Scientist: The target is a bacterial putative pre-16S rRNA nuclease, with this sequence: MTRLMGLDVGDKTIGVAVSDELGWTAQGVETIKRQSKEKDFARLSELVSQYQIGAFVVGLPKNMNGTIGPRAEMCQAFGKLLEERTSLPVHMWDERLTTMAAERMLISADVSRQKRKTVIDKMAATLILQGYLDAKSR

The starting antibody Fv has a heavy chain (HC) and a light chain (LC), each numbered sequentially: VH: EVQLLESGGGLVQPGGSLRLSCAASGFTLSDHFMAWVRQAPGKGLEWVSLLIAGTDRTYYADSVKGRFTISRDNSKNTLFLQMNRLRVEDTAVYFCVRPILGEILAYGLWGRGTLVTVSS VL: DIQMTQSPSTLSASVGDRVTMTCRASQTVTKFLAWYQQKPGKAPKLLIYQASTLESGIPSRFSGSGSGTEFTLTISSLQPDDVATYYCQQYNSGVTFGLGTKVEIK

Backbone model:
């Protein structure tokens, strides 16, 4: 059984989550500090091998009105390159409310403002992947 | 203070039913994944059920599937475990648990537990 | 189902000793492994997750290592407060706990 990998692709970081083997839950793995295309994909390839990933779920940060802006275009381009480099399917997933949900969960768990910033990308990736898992599970 | 408090345990005959409650305080229950874990007297820990945050999706251990139902009432900030067709092997302390952030199946917050005894 | 085998079942040591206990999985659990401490009459307390990450508020004398199928929990200098039963838990494929290692002071 292969897993899914959820990605929250930003300018400076990539939040990474993976599914458990049963596909019930998303688990946070790490936040990659972006350096270069070559180094970023090298780290992702290591994680793909380590967790036996069979597909990706990449967050799509649409504008609140549902249109595709520059950030969403960048994520789509990243997803296309990811599919080319890995030969694995990439599913784009709407993340418009995911950051708000991540912040609400962190505040509810009494995580300090300073810590919230250090973990938010990993939490966002977890929520993106969990949303996909919930939509696909029946 | 962040707390989980179970109640509703007690003595019940085989074939009977019981409903456990878990009151959450200090956080909004519907924002979090929640689970039940049990421990038979003098034995190890056994996962029972998982409720997915923000949804009605649930998962169960094979030993309780079809007999137990996990649910929540968001207006009361309370998690429930409905246990039907109880068996002697269901005798255990039942813990309400919340995962740590980012690790949905590693449990950082535990209630005190409530004892369920199934016996004739 | 993934079986989790803990050894030894009972470990007796002196205050200040370095103690190590092991947890073996019947198949790989990658690094999705947690360790819990439980004292009699109390709920378990999470110590370590993802094999080696120390939970907030846990003393630094606790550490975890391993991946795949073999994992260890180490207490660098045993304290009286560390008398407890320790459980490992995999969360790679469902959730399975080991049967525990009871730690005692000589």
């Amino acid at each position: 059984m292969t897993r899914l990998m959820g990605l929250d692709v930003g300018d400076k970081t990539i939040g990474v989550a993976v599914s458990d083997e049963l596909g019930w839950t998303a688990q946070g793995v790490e936040t990659i500090k972006r350096q270069s295309k070559e180094k970023d994909f090298a780290r992702l390839s290591e994680l793909v091998s380590q967790y036996q990933i069979g597909a990706f779920v990449v967050g799509l940060p649409k504008n609140m009105n549902g249109t595709i802006g520059p950030r969403a275009e960048m994520c789509q381009a990243f997803g296309k390159l990811l599919e080319e480099r890995t030969s694995l399917p990439v599913h784009m997933w709407d993340e418009r409310l995911t950051t708000m949900a991540a912040e609400r969960m962190l505040i509810s768990a009494d995580v300090s403002r300073q810590k919230r910033k250090t973990v938010i990308d990993k939490m966002a990736a977890t929520l993106i992947l969990q949303g996909y898992l919930d939509a696909k599970s029946r | 203070e962040v707390q989980l408090l179970e109640s509703g345990g007690g003595l019940v005959q085989p074939g009977g039913s019981l409903r456990l409650s878990c009151a959450a305080s200090g956080f909004t229950l519907s924002d979090h994944f929640m689970a039940w874990v049990r421990q038979a007297p003098g034995k190890g820990l056994e996962w029972v059920s998982l409720l997915i945050a923000g949804t009605d999706r649930t998962y169960y251990a094979d030993s309780v599937k079809g007999r137990f139902t996990i649910s929540r009432d968001n207006s009361k900030n309370t998690l429930f475990l409905q246990m039907n067709r109880l068996r002697v092997e269901d005798t255990a302390v039942y813990f309400c648990v919340r995962p740590i952030l980012g690790e949905i199946l590693a449990y950082g917050l535990w209630g005190r537990g409530t004892l369920v005894t199934v016996s004739s | 189902d993934i079986q989790m085998t803990q050894s030894p079942s009972t470990l007796s040591a002196s205050v200040g000793d370095r103690v190590t206990m092991t947890c073996r999985a019947s198949q790989t659990v990658t690094k999705f492994l947690a360790w819990y401490q439980q004292k009699p009459g109390k709920a378990p307390k999470l110590l370590i997750y993802q094999a080696s990450t120390l939970e907030s508020g846990i003393p630094s004398r606790f550490s975890g290592s391993g991946s795949g199928t073999e994992f260890t929990l180490t207490i660098s200098s045993l304290q009286p407060d560390d008398v407890a039963t320790y459980y490992c838990q995999q969360y790679n494929s469902g959730v399975t706990f080991g049967l525990g290692t009871k730690v005692e002071i000589k």

Colleague: All the structures and binding effects here are computed predictions, not measurements.

Scientist: What does HC Gly54Asn, in CDR-H2, do?

Colleague: It comes out level with the parent sequence in the prediction, so it is not kept. The glycine has no steady contact, and the asparagine only grazes target Arg104. Small gains elsewhere are accompanied by losses, including the backbone hydrogen bond from HC Gly102 to target Gly28.

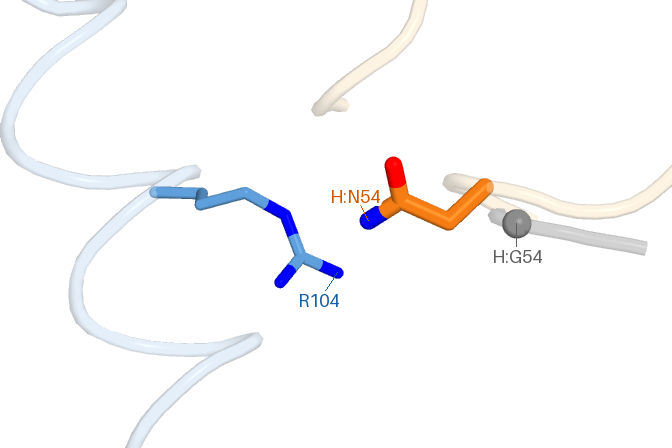
HC Gly54Asn near target Arg104, with the old side chain in gray, the new one in orange and target residues in blue. Dashes in these pictures mark polar contacts in a single prediction; the discussion ignores those that don't recur across predictions.

Scientist: And next door, HC Thr55Met?

Colleague: The prediction is again about even, and threonine stays. Methionine rests against target Asp134, which threonine only brushes. A hydrophobic side chain offers a carboxylate little, which may be why the closer contact brings no advantage.

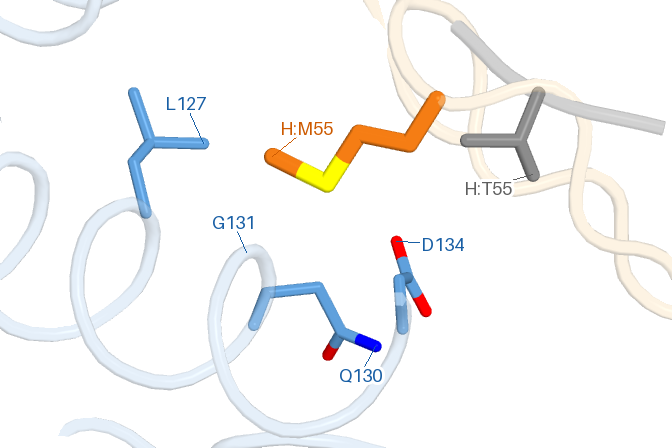
HC Thr55Met with target Leu127, Gln130, Gly131 and Asp134.

Scientist: How about HC Ile52Phe, in the same loop?

Colleague: That design comes out behind in the prediction and is dropped. Isoleucine lightly touches target Trp24, Thr25, Gln130 and Asp134. Phenylalanine presses against Gln130 and Asp134, while HC Arg57 loses its packing on target Ser137. The ring may be too bulky and nonpolar for this polar helix face.

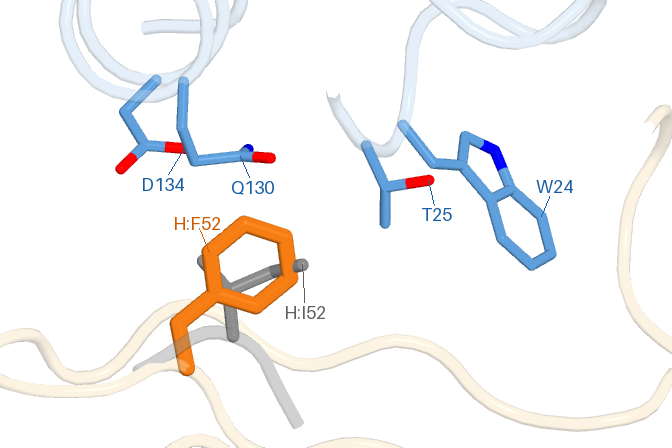
HC Ile52Phe with target Trp24, Thr25, Gln130 and Asp134.

Scientist: What happens with HC Tyr59Asn, further along CDR-H2?

Colleague: The prediction puts it behind the parent sequence, so tyrosine remains. Both residues lie against target Trp24, but a small polar amide probably covers the indole less well than an aromatic ring does. A new salt bridge between HC Glu103 and target Lys122 does not make up the difference.

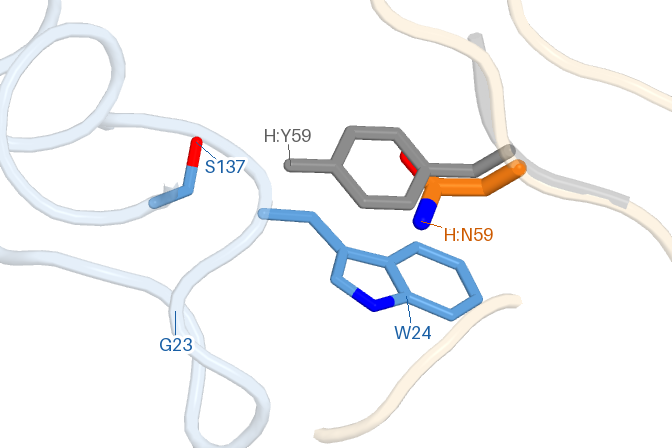
HC Tyr59Asn with target Gly23, Trp24 and Ser137.

Scientist: On the light chain, what about LC Gly94Leu in CDR-L3?

Colleague: It also falls behind in the prediction and is set aside. Glycine only skims target Leu22 and Trp24, and leucine packs against both, which sounds like a good hydrophobic match. However, LC Asn92 loses its packing on target Glu21, and HC Arg57 its packing on target Asp134, despite some new contacts elsewhere. The loop may need glycine's small size or backbone freedom.

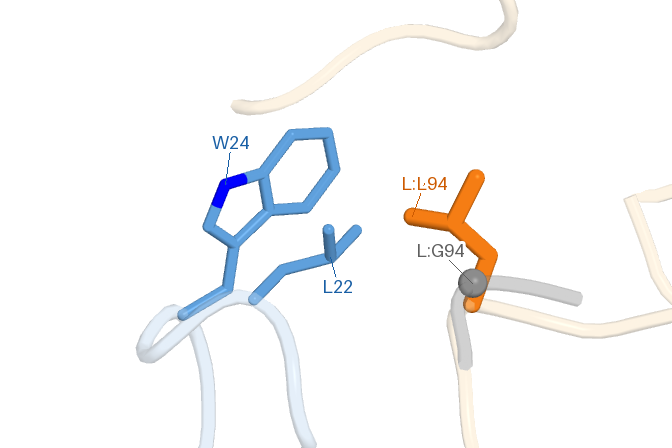
LC Gly94Leu with target Leu22 and Trp24.

Scientist: And LC Asn92Lys, in that same loop?

Colleague: It comes out far behind in the prediction and is discarded. Asparagine hydrogen-bonds to target Arg3 and Glu21 and pairs its backbone with that of Glu21. With lysine, the binder has no reliable placement, so there are no new contacts to read. A positive charge beside Arg3 is one possible cause.

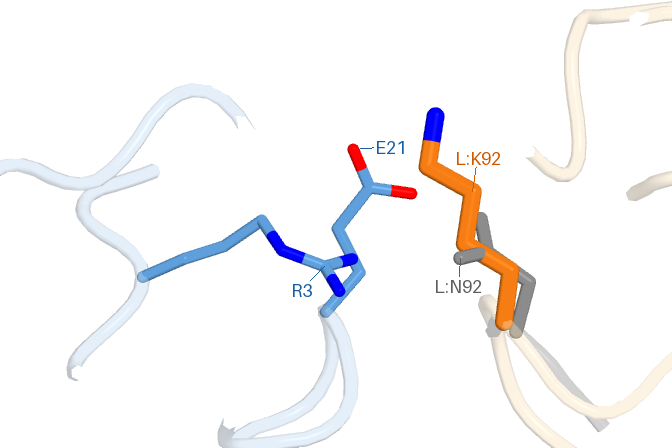
LC Asn92Lys with target Arg3 and Glu21.

Scientist: What if the mutation is LC Asn92Phe instead?

Colleague: Then the design is roughly level in the prediction, and asparagine is retained. Phenylalanine gives up the bonds to target Glu21, but packs on target Arg3 and Tyr51 and bonds to Arg3 through its backbone. Packing can apparently substitute for the polar network, which suggests that lysine's problem is charge more than size.

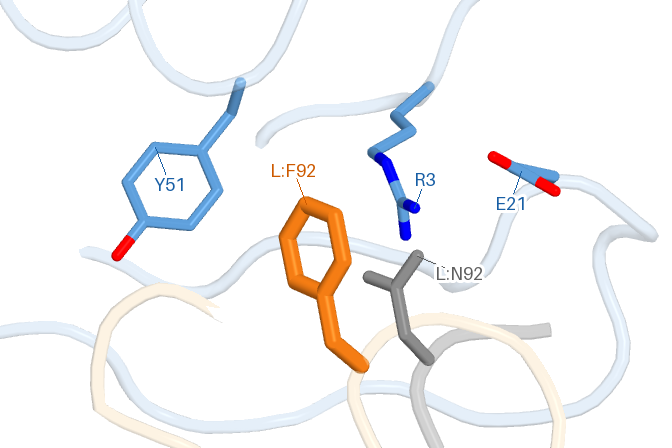
LC Asn92Phe with target Arg3, Glu21 and Tyr51.

Scientist: How does LC Gly94Tyr fare?

Colleague: It ends up behind in the prediction, so glycine stays. Like leucine, tyrosine turns a light touch on target Leu22 and Trp24 into packing, and again LC Asn92 no longer packs on target Glu21. The shared pattern suggests that bulk here disturbs how CDR-L3 sits.

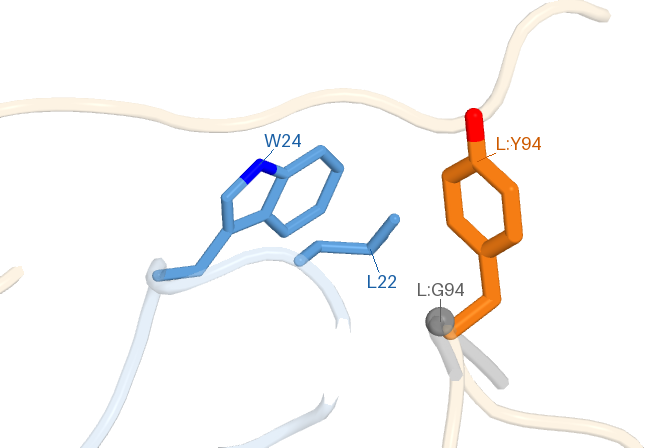
LC Gly94Tyr with target Leu22 and Trp24.

Scientist: Moving to CDR-H3, what does HC Leu105Phe do?

Colleague: The prediction leaves it far behind, and it is not carried forward. Leucine sits against target Thr25, whereas the phenylalanine design yields no dependable complex. The space may suit a branched aliphatic side chain and be too tight for a rigid ring, though there are no contacts to confirm that.

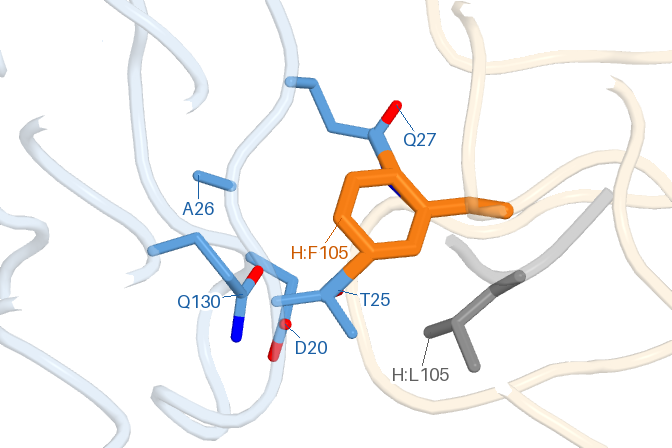
HC Leu105Phe with target Asp20, Thr25, Ala26, Gln27 and Gln130.

Scientist: And LC Ser93Asp, back in CDR-L3?

Colleague: That one trails by a wide margin in the prediction, so serine stays. Serine only brushes target Glu21 and Leu22, yet with aspartate the binding arrangement becomes uncertain. Repulsion from Glu21 is a plausible reason, since charge can matter even where contact is light.

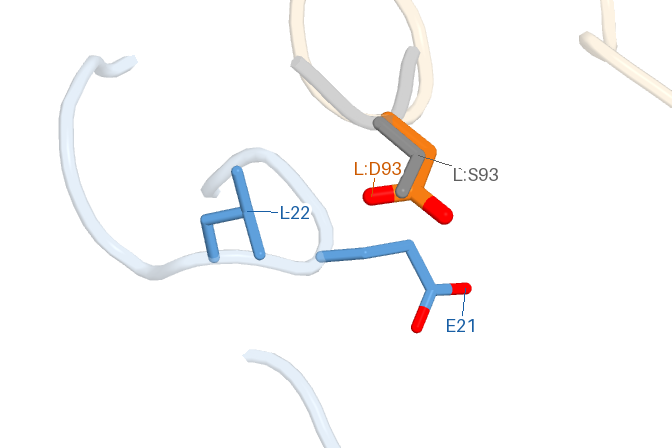
LC Ser93Asp with target Glu21 and Leu22.

Scientist: What about HC Phe27Gln, in CDR-H1?

Colleague: It comes out neither ahead nor behind in the prediction and is not adopted. Both side chains just graze target Ser108, so the position seems to contribute little to the interface.

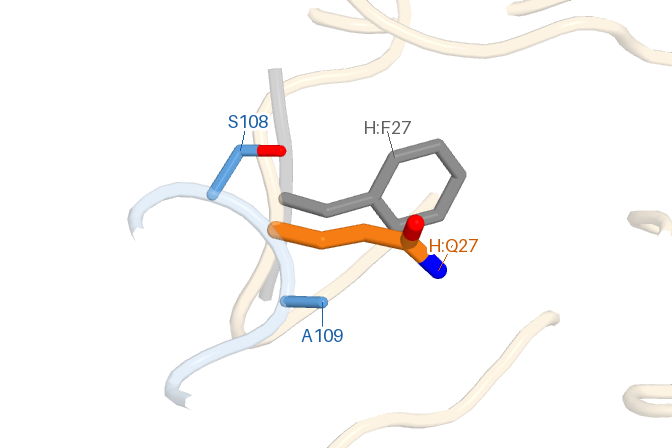
HC Phe27Gln with target Ser108 and Ala109.

Scientist: Suppose HC Phe27Leu, HC Tyr59Phe and LC Ser93Asp come together?

Colleague: The combination lands far behind in the prediction and is dropped. The original residues touch target Ser108, Trp24 and the Glu21–Leu22 pair, respectively, but the new design cannot be placed with confidence. LC Ser93Asp does that on its own, so it could account for the result. The HC mutations cannot be judged separately.

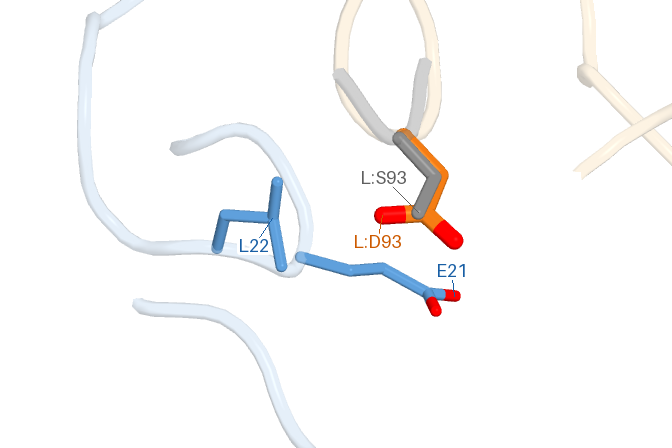
LC Ser93Asp, one mutation of the combination, with target Glu21 and Leu22.

Scientist: And HC Phe27Gly by itself?

Colleague: It is about even with the parent sequence in the prediction, and phenylalanine remains. The faint contact with target Ser108 disappears, and HC Thr55 settles against target Asp134. That fits a marginal role for position 27 in predicted binding, though it says little about the antibody's own stability.

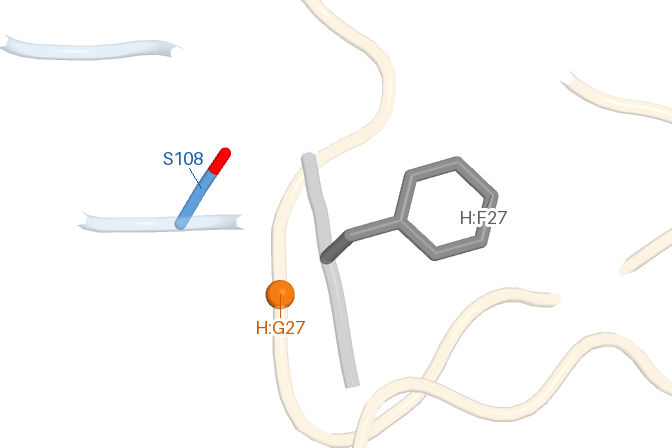
HC Phe27Gly with target Ser108.

Scientist: What comes of HC Leu101Pro and HC Glu103Val in CDR-H3, together with LC Lys31Ile in CDR-L1?

Colleague: This design comes out ahead in the prediction and becomes the parent sequence, with all three mutations. HC Glu103 only skims target Gln27 and Gly28, whereas valine packs on target Ala26, Thr126 and Gln130 and makes a backbone hydrogen bond to Gln27. A compact, uncharged residue may fit better between that strand and helix.

HC Leu101 packs on target Met105, Leu106, Ala109 and Met123. Proline keeps only light contact with that patch, though it may stiffen the loop. LC Lys31 brushes target Val29, Gln50 and Tyr51, and isoleucine brushes only Tyr51. The backbone bond from HC Gly102 to target Gly28 is lost. Because the mutations arrive together, none can be given the credit.

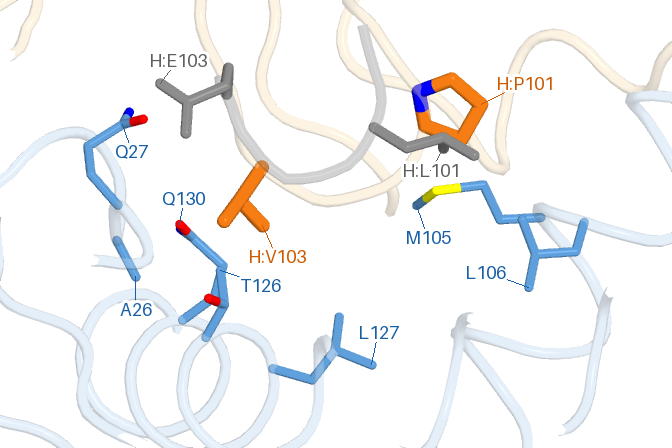
HC Leu101Pro and HC Glu103Val with target Ala26, Gln27, Met105, Leu106, Thr126, Leu127 and Gln130.

Scientist: From that parent sequence, what does LC Ile31Leu do?

Colleague: It moves ahead in the prediction, so leucine is carried forward. The local change is small, as leucine lightly touches target Gln50 as well as Tyr51. Elsewhere, HC Gly102 regains its backbone bond to target Gly28, HC Pro101 packs on target Met123, and HC Arg98 on target Ala109. HC Arg57 loses a salt bridge to target Asp134, and LC Gln50 a hydrogen bond to Gly28. Leucine's different branching may let the binder settle differently, but its own contacts do not explain the gain.

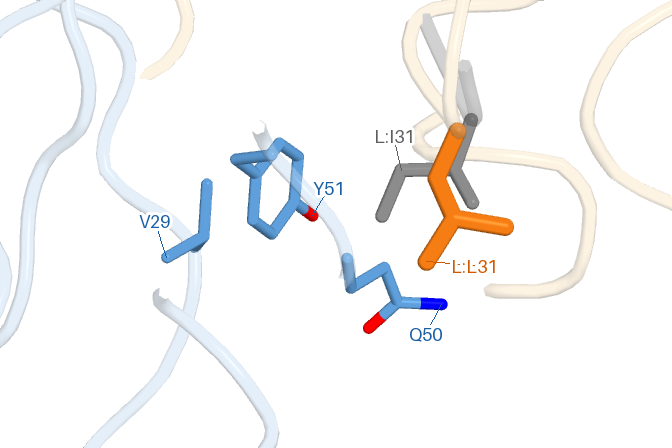
LC Ile31Leu with target Val29, Gln50 and Tyr51.

Scientist: And HC Ile104Asn, in CDR-H3?

Colleague: The prediction places it ahead, and it joins the parent sequence. Isoleucine packs on target Thr25 and Thr126 and bonds to Gln27 through its backbone. Asparagine loses the Thr126 packing, keeps the rest, and adds a hydrogen bond to the backbone of target Ala26. Its amide probably suits this spot because it satisfies a polar backbone group that isoleucine's side chain cannot.

Meanwhile HC Phe33 packs on target Thr25, HC Leu50 packs on target Trp24, and the salt bridge from HC Arg57 to target Asp134 returns. Packing on target Leu106 and Ala109 recedes.

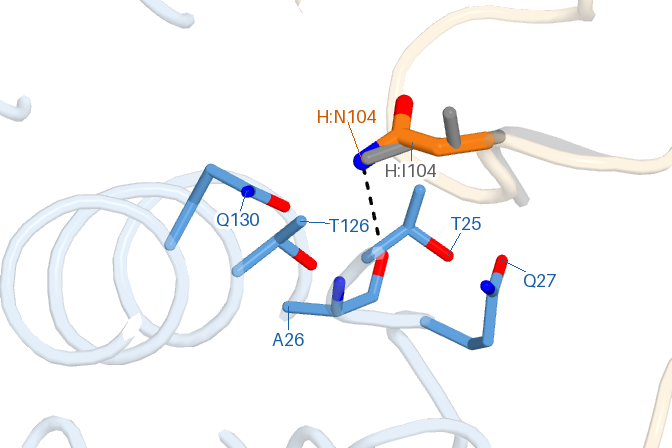
HC Ile104Asn with target Thr25, Ala26, Gln27, Thr126 and Gln130.

Scientist: Which design is best overall?

Colleague: The one carrying HC Leu101Pro, HC Glu103Val, HC Ile104Asn and leucine in place of LC Lys31. It comes out far ahead of the starting design in the prediction, with a confidently modelled interface.

Its sequence is: VH: EVQLLESGGGLVQPGGSLRLSCAASGFTLSDHFMAWVRQAPGKGLEWVSLLIAGTDRTYYADSVKGRFTISRDNSKNTLFLQMNRLRVEDTAVYFCVRPIPGVNLAYGLWGRGTLVTVSS VL: DIQMTQSPSTLSASVGDRVTMTCRASQTVTLFLAWYQQKPGKAPKLLIYQASTLESGIPSRFSGSGSGTEFTLTISSLQPDDVATYYCQQYNSGVTFGLGTKVEIK

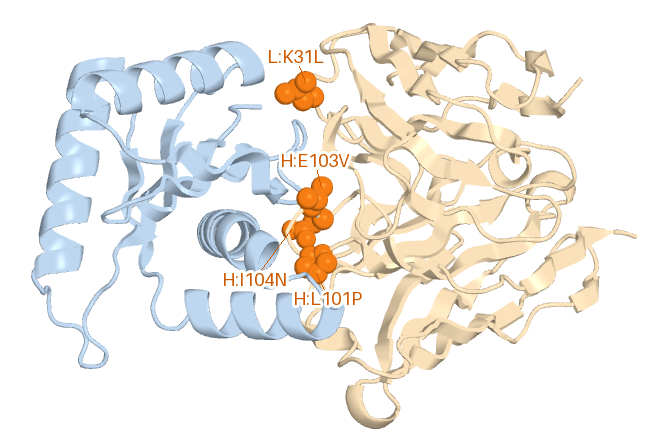
The whole final complex, with the target in pale blue, the binder in pale orange and the side chains that differ from the start as orange spheres.

Scientist: So what does this target want from a binder?

Colleague: The predictions favor hydrogen bonds along the target strand from Ala26 to Val29, supplied by the HC Gly102 backbone, a small amide at HC 104, and LC Gln50. They favor aromatic and aliphatic cover around that strand: HC Trp47, Leu50 and Tyr59 on target Trp24, HC Phe33 and Leu105 on target Thr25, and LC Leu31, Phe32 and Tyr91 across target Gln27, Val29 and Tyr51. HC Arg57 complements target Asp134, while uncharged LC Asn92 and Ser93 meet target Arg3 and Glu21. Proline at HC 101 and valine at HC 103 are supported only as part of a combination.

The predictions disfavor lysine at LC 92, aspartate at LC 93, bulk at LC 94, phenylalanine at HC 52 or 105, and swapping the ring at HC 59 for a small amide. The changes at HC 27, 54 and 55 make little difference on their own. Extra contact is not enough here, and the favored side chains are those that fit the available space and match the local charge and backbone chemistry.